Mutating a nanobody against a DUF721 domain-containing protein

Target, from a Bacteroidota DUF721 domain-containing protein: MGKGNEYTLKEAIEAMLHAYKLDGKLSEVKLIGTWEKVMGPAIQKYTRKIFIRNRVLYVELASAVLREELSYGKSKIVQSLNEECGGQIIDDIVLT

Starting nanobody: EVQLVESGGGLVQAGGSLRLSCVASGITSNLFNQAWYRQPPGNERDWVATIVNGLPLYADSVKGRFTVSRDNAKNTLYLQMNSLEPEDTATYYCWDVFGMIWGQGTLVTVSS

Predicted starting complex, target first:
């Protein structure tokens, strides 16, 4: 258990955490990249800004009417995006 | 499980009109975001029009000529196509965006 053992275990844990954090970041990029595929080109045309923060997808839309209509299907949107990416990447969507 | 069946395609002369229908059956829990696509002979599928909970959106090539609408009581999506041009010749598909399900298609041929 000496210092070398503790140092090696810490290095292994840090490497695993770095890889895990990088994998999570890549999953977020993948999900954002599938927005047009899942929502279609019409909605993509009205999308001004899209990003993920704290497992919430934020989407700024250029149309208040489209934003309101999409708000009725938020849970389905979240489900469809996660399914396309093969995981549980986001928990919620905020339309601004 | 949702099934989509398109109908209303056929042969029409340029300048003519045609109305397509897409009837949804089965589990129709979310027909909120539906679209029409078309696949010209030998080409890829192109987006035509989308309806989001009643809000219609159109590709530039059909804006002003085509009208998408939905009759929720009949679970039917419509595409009214006016001023048809030979370039509109394609197999037209109904698409349920969230269900990611296509219909089988209906052929529209516009002769010059």
């Amino acid at each position: 258990m000496g210092k070398g053992n503790e140092y090696t275990l810490k290095e292994a844990i840090e490497a695993m955490l770095h890889a895990y954090k990088l994998d999570g970041k890549l999953s977020e990029v993948k999900l954002i990249g599938t927005w047009e595929k899942v929502m279609g080109p019409a909605i993509q045309k009205y999308t001004r800004k899209i990003f993920i923060r704290n497992r919430v997808l934020y989407v700024e839309l250029a149309s208040a009417v489209l934003r309101e209509e999409l708000s009725y299907g938020k849970s389905k949107i979240v489900q469809s995006l996660n399914e396309e990416c093969g995981g549980q990447i986001i928990d919620d969507i905020v339309l601004t | 499980e949702v099934q989509l069946v398109e109908s209303g395609g056929g042969l029409v002369q340029a300048g003519g009109s045609l109305r397509l229908s897409c009837v949804a059956s089965g589990i129709t829990s979310n027909l909120f975001n539906q679209a029409w696509y078309r696949q010209p002979p030998g080409n890829e599928r192109d987006w035509v029009a989308t309806i989001v909970n009643g809000l219609p959106l159109y590709a530039d090539s059909v804006k002003g000529r085509f009208t998408v609408s939905r009759d929720n009581a009949k679970n039917t999506l419509y595409l009214q196509m006016n001023s048809l041009e030979p370039e509109d010749t394609a197999t037209y598909y109904c698409w349920d965006v969230f269900g990611m399900i296509w219909g089988q298609g209906t052929l529209v041929t516009v002769s010059s």

The site lay on target helices, where hydrophobic M39, A42, I43, V65, L66 and L70 were accompanied by charged K45, E69, K76 and E84. The binder met it with all three CDR loops and framework residue W47. Numbering is sequential along each chain, rather than by an antibody scheme.

None of these binders was made or assayed; all structures and outcomes were computed. Each trial mutated the running best, initially the starting nanobody.

Trial 1. N30L and F32L in CDR1 accompanied L55Y and L57F in CDR2. On the target, the original residues respectively grazed K76, covered E69, L70 and G73, lay against V65, L66 and E69, and touched A42. Predicted binding was about unchanged, so the starting design stayed. F57 added target Y46 and L66 while the other positions lost contact, so gains may have offset losses.

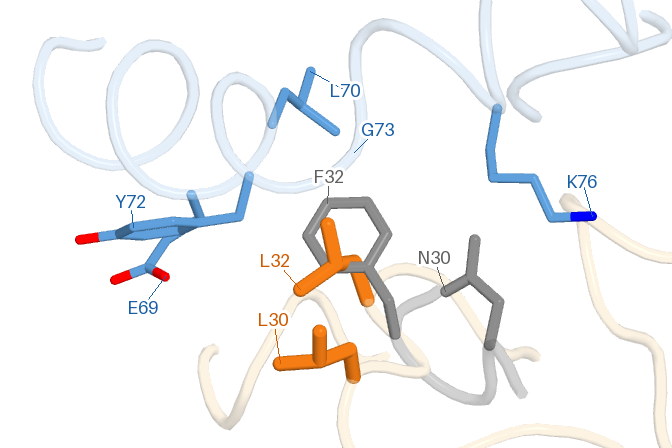
F32L and N30L near target E69, L70, G73 and K76, with old side chains gray, new ones orange and target residues blue. Only one of the repeated predictions is pictured each time, with dashes for its possible hydrogen bonds; the text counts only contacts that most of the models share.

Trial 2. M100K replaced a CDR3 methionine that only brushed target E84. Predicted binding was stronger, and this became the running best. K100 formed a salt bridge with E84, probably turning a marginal contact into a useful attraction.

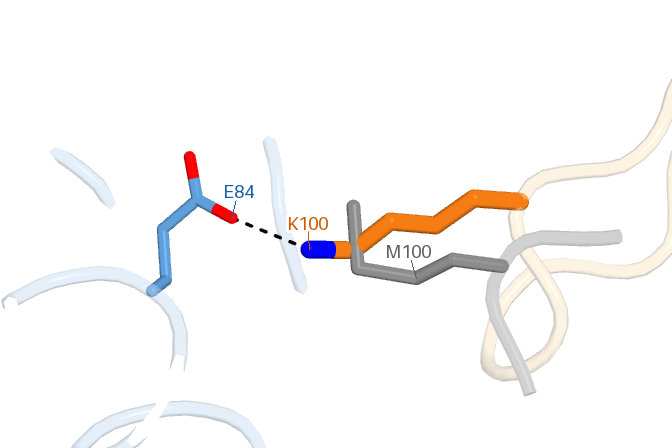
M100K beside target E84.

Trial 3. N30D put a negative charge where a CDR1 asparagine had grazed target K76. The variant was inferior by the score and was dropped. D30 formed a salt bridge with K76, so the contacts did not explain the result.

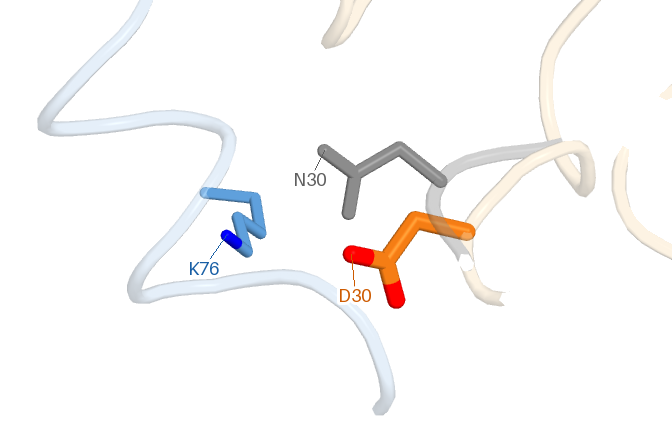
N30D beside target K76, with the old binder laid onto the new pose.

Trial 4. L57A shortened a CDR2 leucine that now rested on target A42 and Y46. Predicted binding was much weaker. A57 scarcely reached A42, and binder D60 lost its salt bridge to target K45. A methyl group was probably too small to cover this patch.

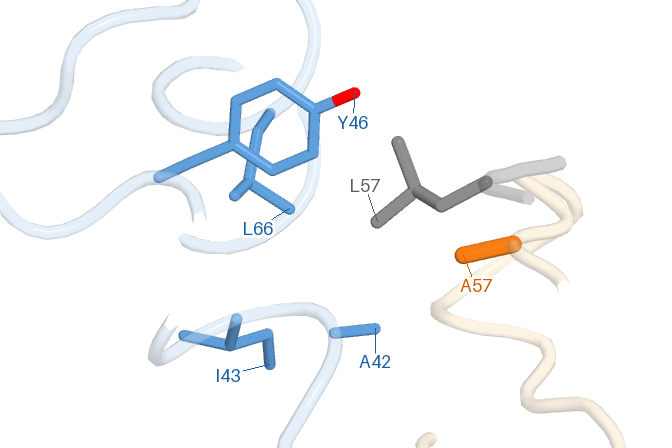
L57A near target A42, I43, Y46 and L66.

Trial 5. L57I exchanged that same leucine, on target A42 and Y46, for its isomer. The mutation was predicted to be helpful and joined M100K in the running best. I57 kept both contacts and added target L66, suggesting that branching nearer the backbone fitted this surface better.

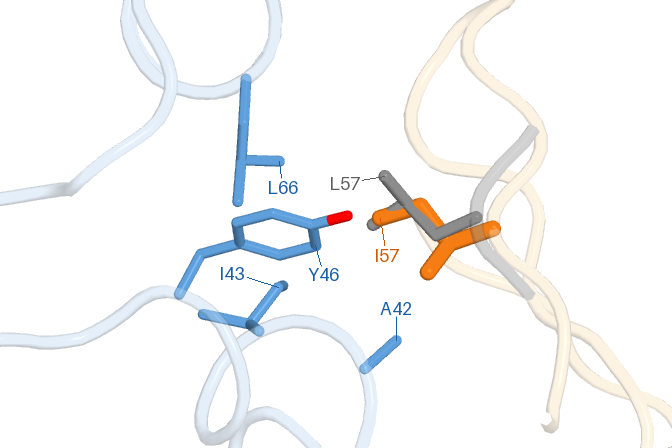
L57I near target A42, I43, Y46 and L66.

Trial 6. N30Y came with T50W, V52K and N53V in CDR2. N30 had grazed target K76, T50 had touched target A42, V52 had nestled against target I43, L66 and L70, and N53 had hydrogen-bonded to target E69. The set was predicted to be very harmful. No reliable complex emerged; burying lysine among hydrophobic residues was one possible cause.

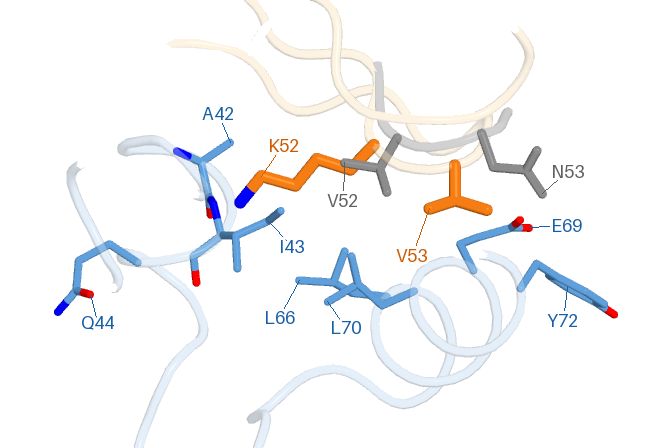
V52K and N53V near target I43, L66, E69 and L70, with the variant laid onto the earlier design's pose.

Trial 7. L55G removed a CDR2 side chain that covered target V65 and L66. Predicted binding was far weaker, and the binder could not be placed with confidence. Glycine probably sacrificed hydrophobic contact while loosening the loop.

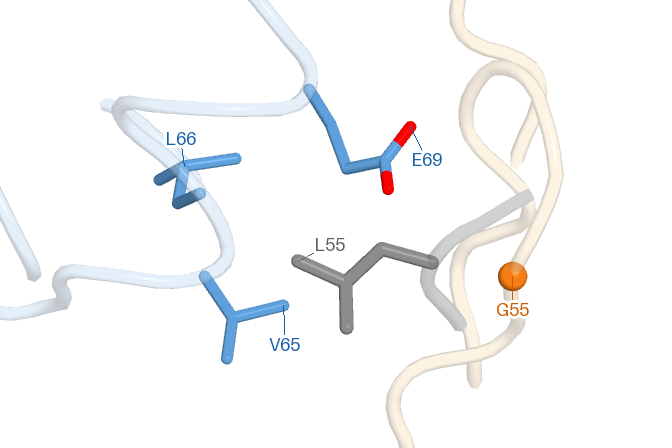
L55G near target V65, L66 and E69.

Trial 8. N53K replaced the CDR2 asparagine hydrogen-bonded to target E69. It was inferior by the score. K53 lay against target E69 and Y72 without a salt bridge, and binder V52 lost target I43. A nearby opposite charge apparently could not replace a well-placed hydrogen bond.

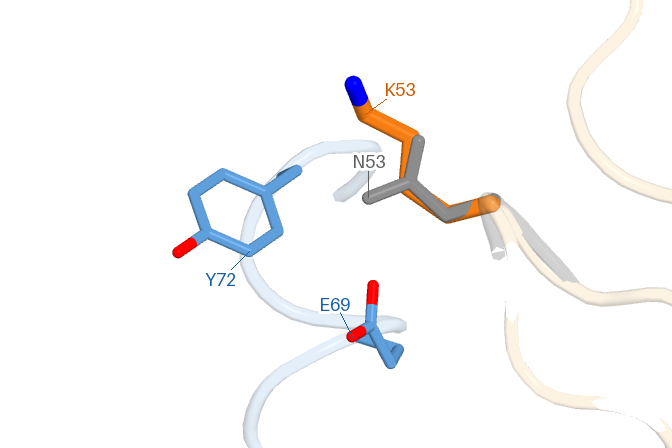
N53K beside target E69 and Y72.

Trial 9. S29A and Q34V in CDR1 and G99K in CDR3 accompanied the reversion I57L. Only I57 had made lasting contacts, with target A42, Y46 and L66. Predicted binding was weaker. L57 lost L66, binder F98 lost target S80, and the other new residues stayed disengaged. The reversion probably contributed, given trial 5.

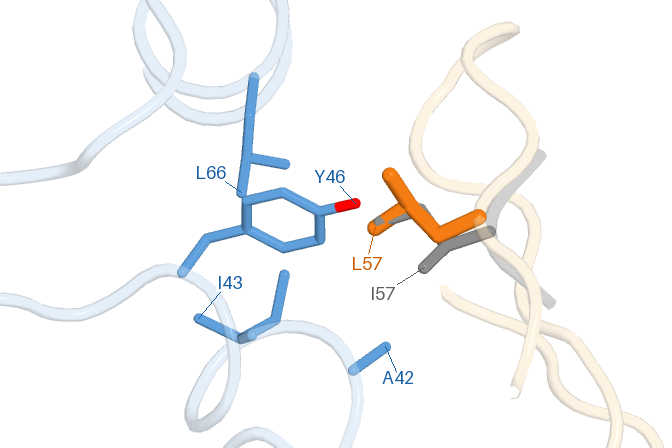
I57L near target A42, I43, Y46 and L66.

Trial 10. N30E, F32Y, T50I and G54R altered CDR1 and CDR2. F32 had covered target E69, L70 and G73, T50 had touched target A42, and N30 and G54 had skimmed target K76 and E69, respectively. The combination was predicted to be harmful. R54 gained a salt bridge to E69 and binder L31 reached target L70, G73 and I77, but Y32 disengaged and binder V52 lost L70. The losses may have outweighed the gains.

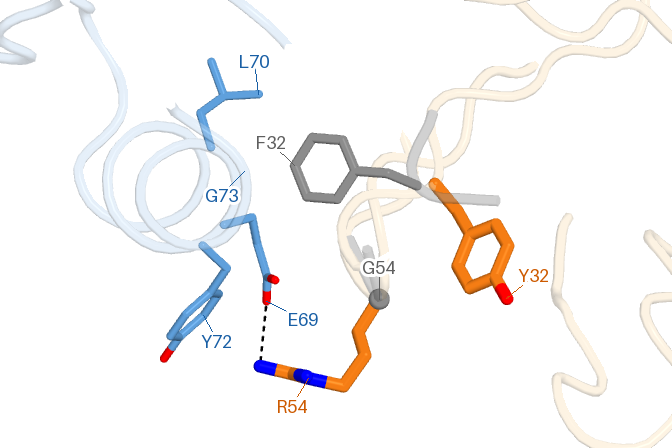
F32Y and G54R near target E69, L70, Y72 and G73.

Trial 11. N30S, F32L and I57L were joined by F98P in CDR3. F98 had lain against target M39, K76, I77 and S80, while the others had the contacts described in trials 9 and 10. The variant was far inferior by the score and gave no trustworthy pose. Losing two aromatic rings, or constraining CDR3 with proline, could have been responsible.

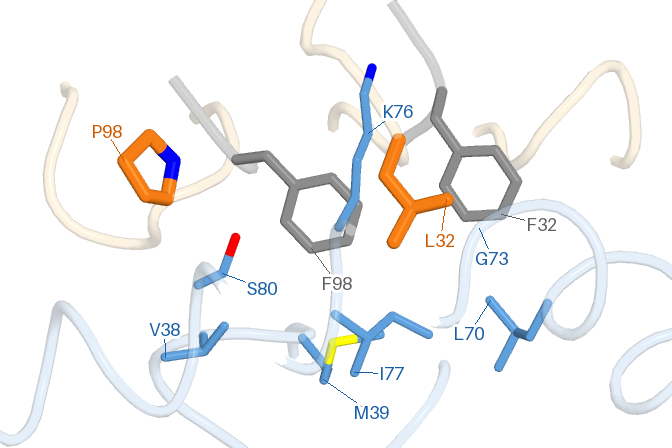
F98P and F32L near target M39, L70, G73, K76, I77 and S80.

Trial 12. N33V in CDR1 accompanied N53K, L55N and I57Y. N33 had hydrogen-bonded to the backbone of target M39, and the CDR2 trio had contacted target A42, Y46, V65, L66 and E69. Predicted binding was weaker. V33 and N55 made only glancing contacts, K53 lacked the hydrogen bond to E69, Y57 missed L66, and binder D60 lost its bridge to target K45. Several losses probably added up.

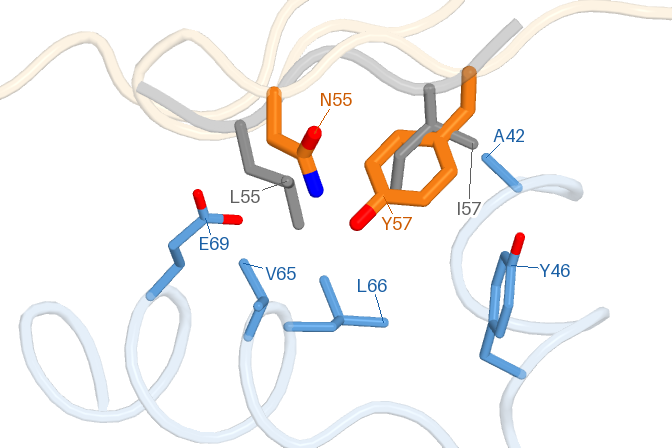
I57Y and L55N near target A42, Y46, V65, L66 and E69.

Trial 13. Y58F removed the hydroxyl from a CDR2 tyrosine that just reached target K45. It was predicted to be harmless, but brought no clear gain and was not kept. F58 made a backbone hydrogen bond with K45, and the hydroxyl seemed dispensable.

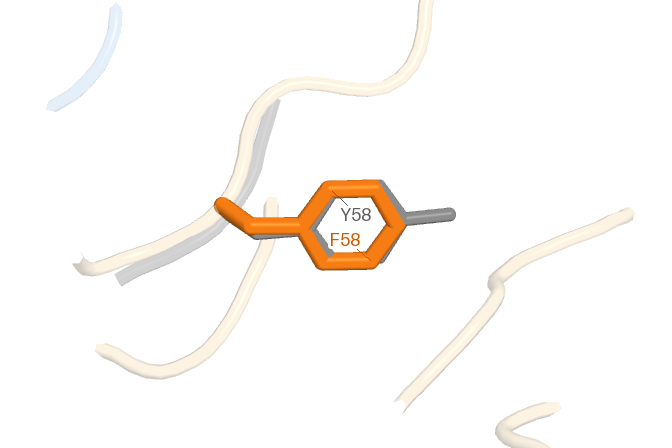
Y58F, with no target residue close enough to be drawn.

Trial 14. F98N put a small polar residue where the CDR3 ring had met target M39, K76, I77 and S80. Predicted binding was much weaker. N98 merely brushed K76 and S80, while binder F32 lost target G73 and binder V97 lost target M39. Hydrophobic bulk here probably supported neighbouring contacts as well as its own.

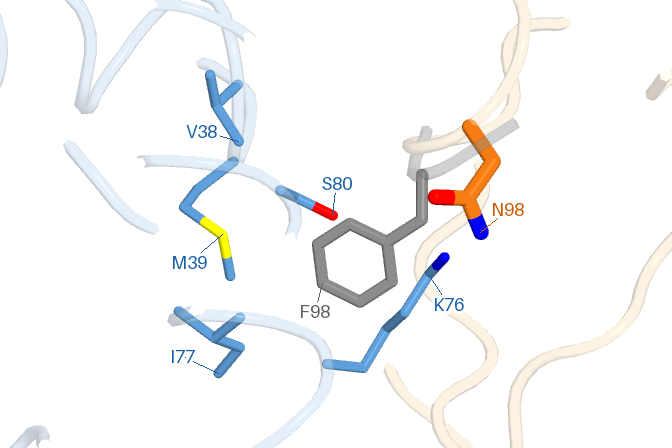
F98N near target M39, K76, I77 and S80.

Trial 15. N30Y, T50M, L55K and Y58E were combined. T50 had touched target A42, L55 had covered target V65 and L66, and N30 and Y58 had grazed target K76 and K45, respectively. The set was predicted to be very harmful. The pose was too uncertain for contacts to be read, though a charge facing V65 and L66 was a plausible liability.

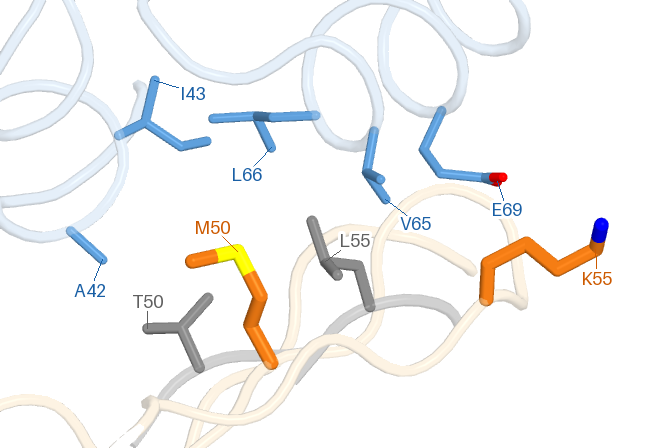
T50M and L55K near target A42, V65, L66 and E69.

Trial 16. V52M lengthened the CDR2 side chain seated against target I43, L66 and L70. It was far inferior by the score. M52 touched the same residues, so contacts alone gave no explanation; compact valine may have fitted with less strain.

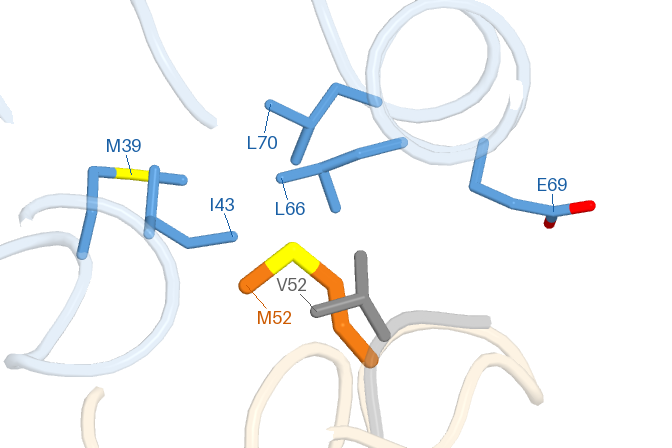
V52M near target I43, L66 and L70.

Trial 17. N30D, I57L, F98L and K100R spanned all three loops. On the target, the old residues had respectively grazed K76, covered A42, Y46 and L66, met M39, K76, I77 and S80, and paired with E84. Predicted binding was weaker. D30 and R100 made salt bridges to K76 and E84, and L98 kept most of the packing and added a backbone hydrogen bond with S80. However, L57 lost L66 and binder V52 lost target I43. D30 and L57, each disfavored in single comparisons, were likely contributors.

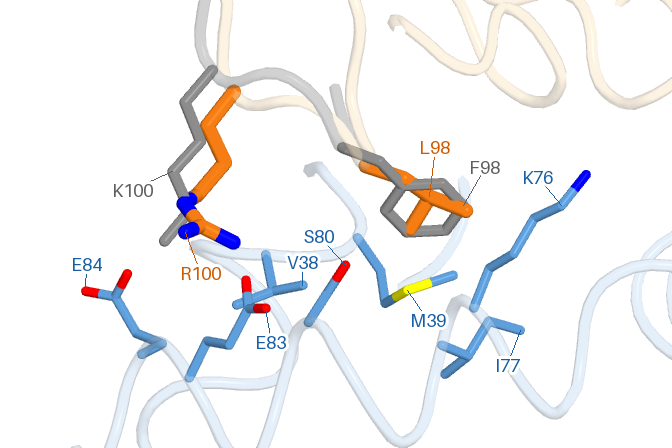
F98L and K100R near target M39, K76, I77, S80 and E84.

Trial 18. F32M came with T50I, G54T and L55Y. F32 had covered target E69, L70 and G73, while the CDR2 residues had touched target A42, V65, L66 and, faintly, E69. Predicted binding was far weaker. I50 and Y55 kept their partners, Y55 added E69 and T54 hydrogen-bonded to it, but M32 retained only G73. Loss of the CDR1 ring or crowding in CDR2 may have been costly.

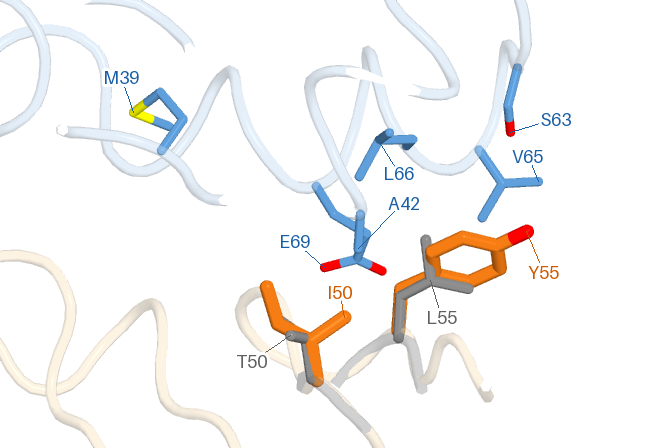
L55Y and T50I near target A42, V65, L66 and E69.

Trial 19. N30D, N33L and Q34M in CDR1 accompanied F98L. N30 had grazed target K76, N33 had hydrogen-bonded to the backbone of target M39, Q34 had lacked a steady partner, and F98 had met target M39, K76, I77 and S80. The variant was superior by the score and became the running best. D30 formed a salt bridge with K76, L33 settled against target I43, and M34 made no lasting contact. L98 kept the ring's partners, and both it and binder K100 gained backbone hydrogen bonds with S80. Hydrophobic contact from L33 may have helped, but no mutation's contribution was isolated.

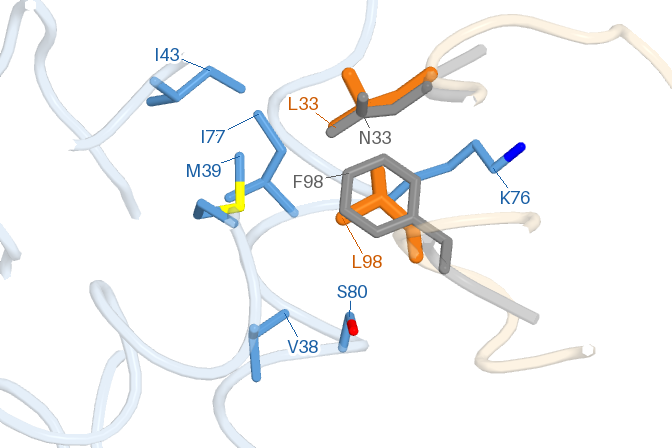
F98L and N33L near target M39, I43, K76, I77 and S80.

The design from trial 19 was the overall best, far superior by the score to the start, and its interface was confidently predicted. It carried N30D, N33L, Q34M, L57I, F98L and M100K.

Final nanobody: EVQLVESGGGLVQAGGSLRLSCVASGITSDLFLMAWYRQPPGNERDWVATIVNGLPIYADSVKGRFTVSRDNAKNTLYLQMNSLEPEDTATYYCWDVLGKIWGQGTLVTVSS

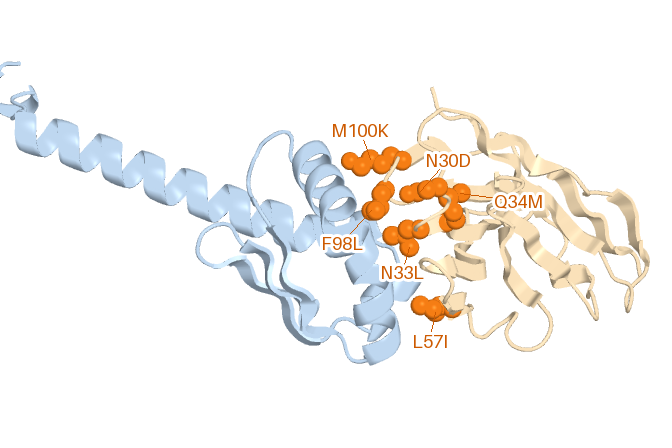
The final complex, with the target pale blue, the binder pale orange and side chains that differ from the start as orange spheres.

For this target, the predictions favored closely fitted hydrophobic side chains. In CDR2, that meant compact V52 on target L66 and L70, L55 over target V65 and L66, and isoleucine at 57 against target A42 and Y46. Binder F32 covered the area around target L70 and G73, while position 98 suited a sizeable nonpolar residue, phenylalanine or leucine, against target M39 and I77. Binder L33, W47, T50 and V97 completed this surface.

Among polar contacts, the predictions favored asparagine at 53 for target E69 and lysine at 100 for target E84. They argued against stripping back side chains at 55 or 57, methionine at 52, lysine at 53 and a small polar residue at 98. An added salt bridge did not guarantee stronger predicted binding, particularly when hydrophobic contacts were lost alongside it.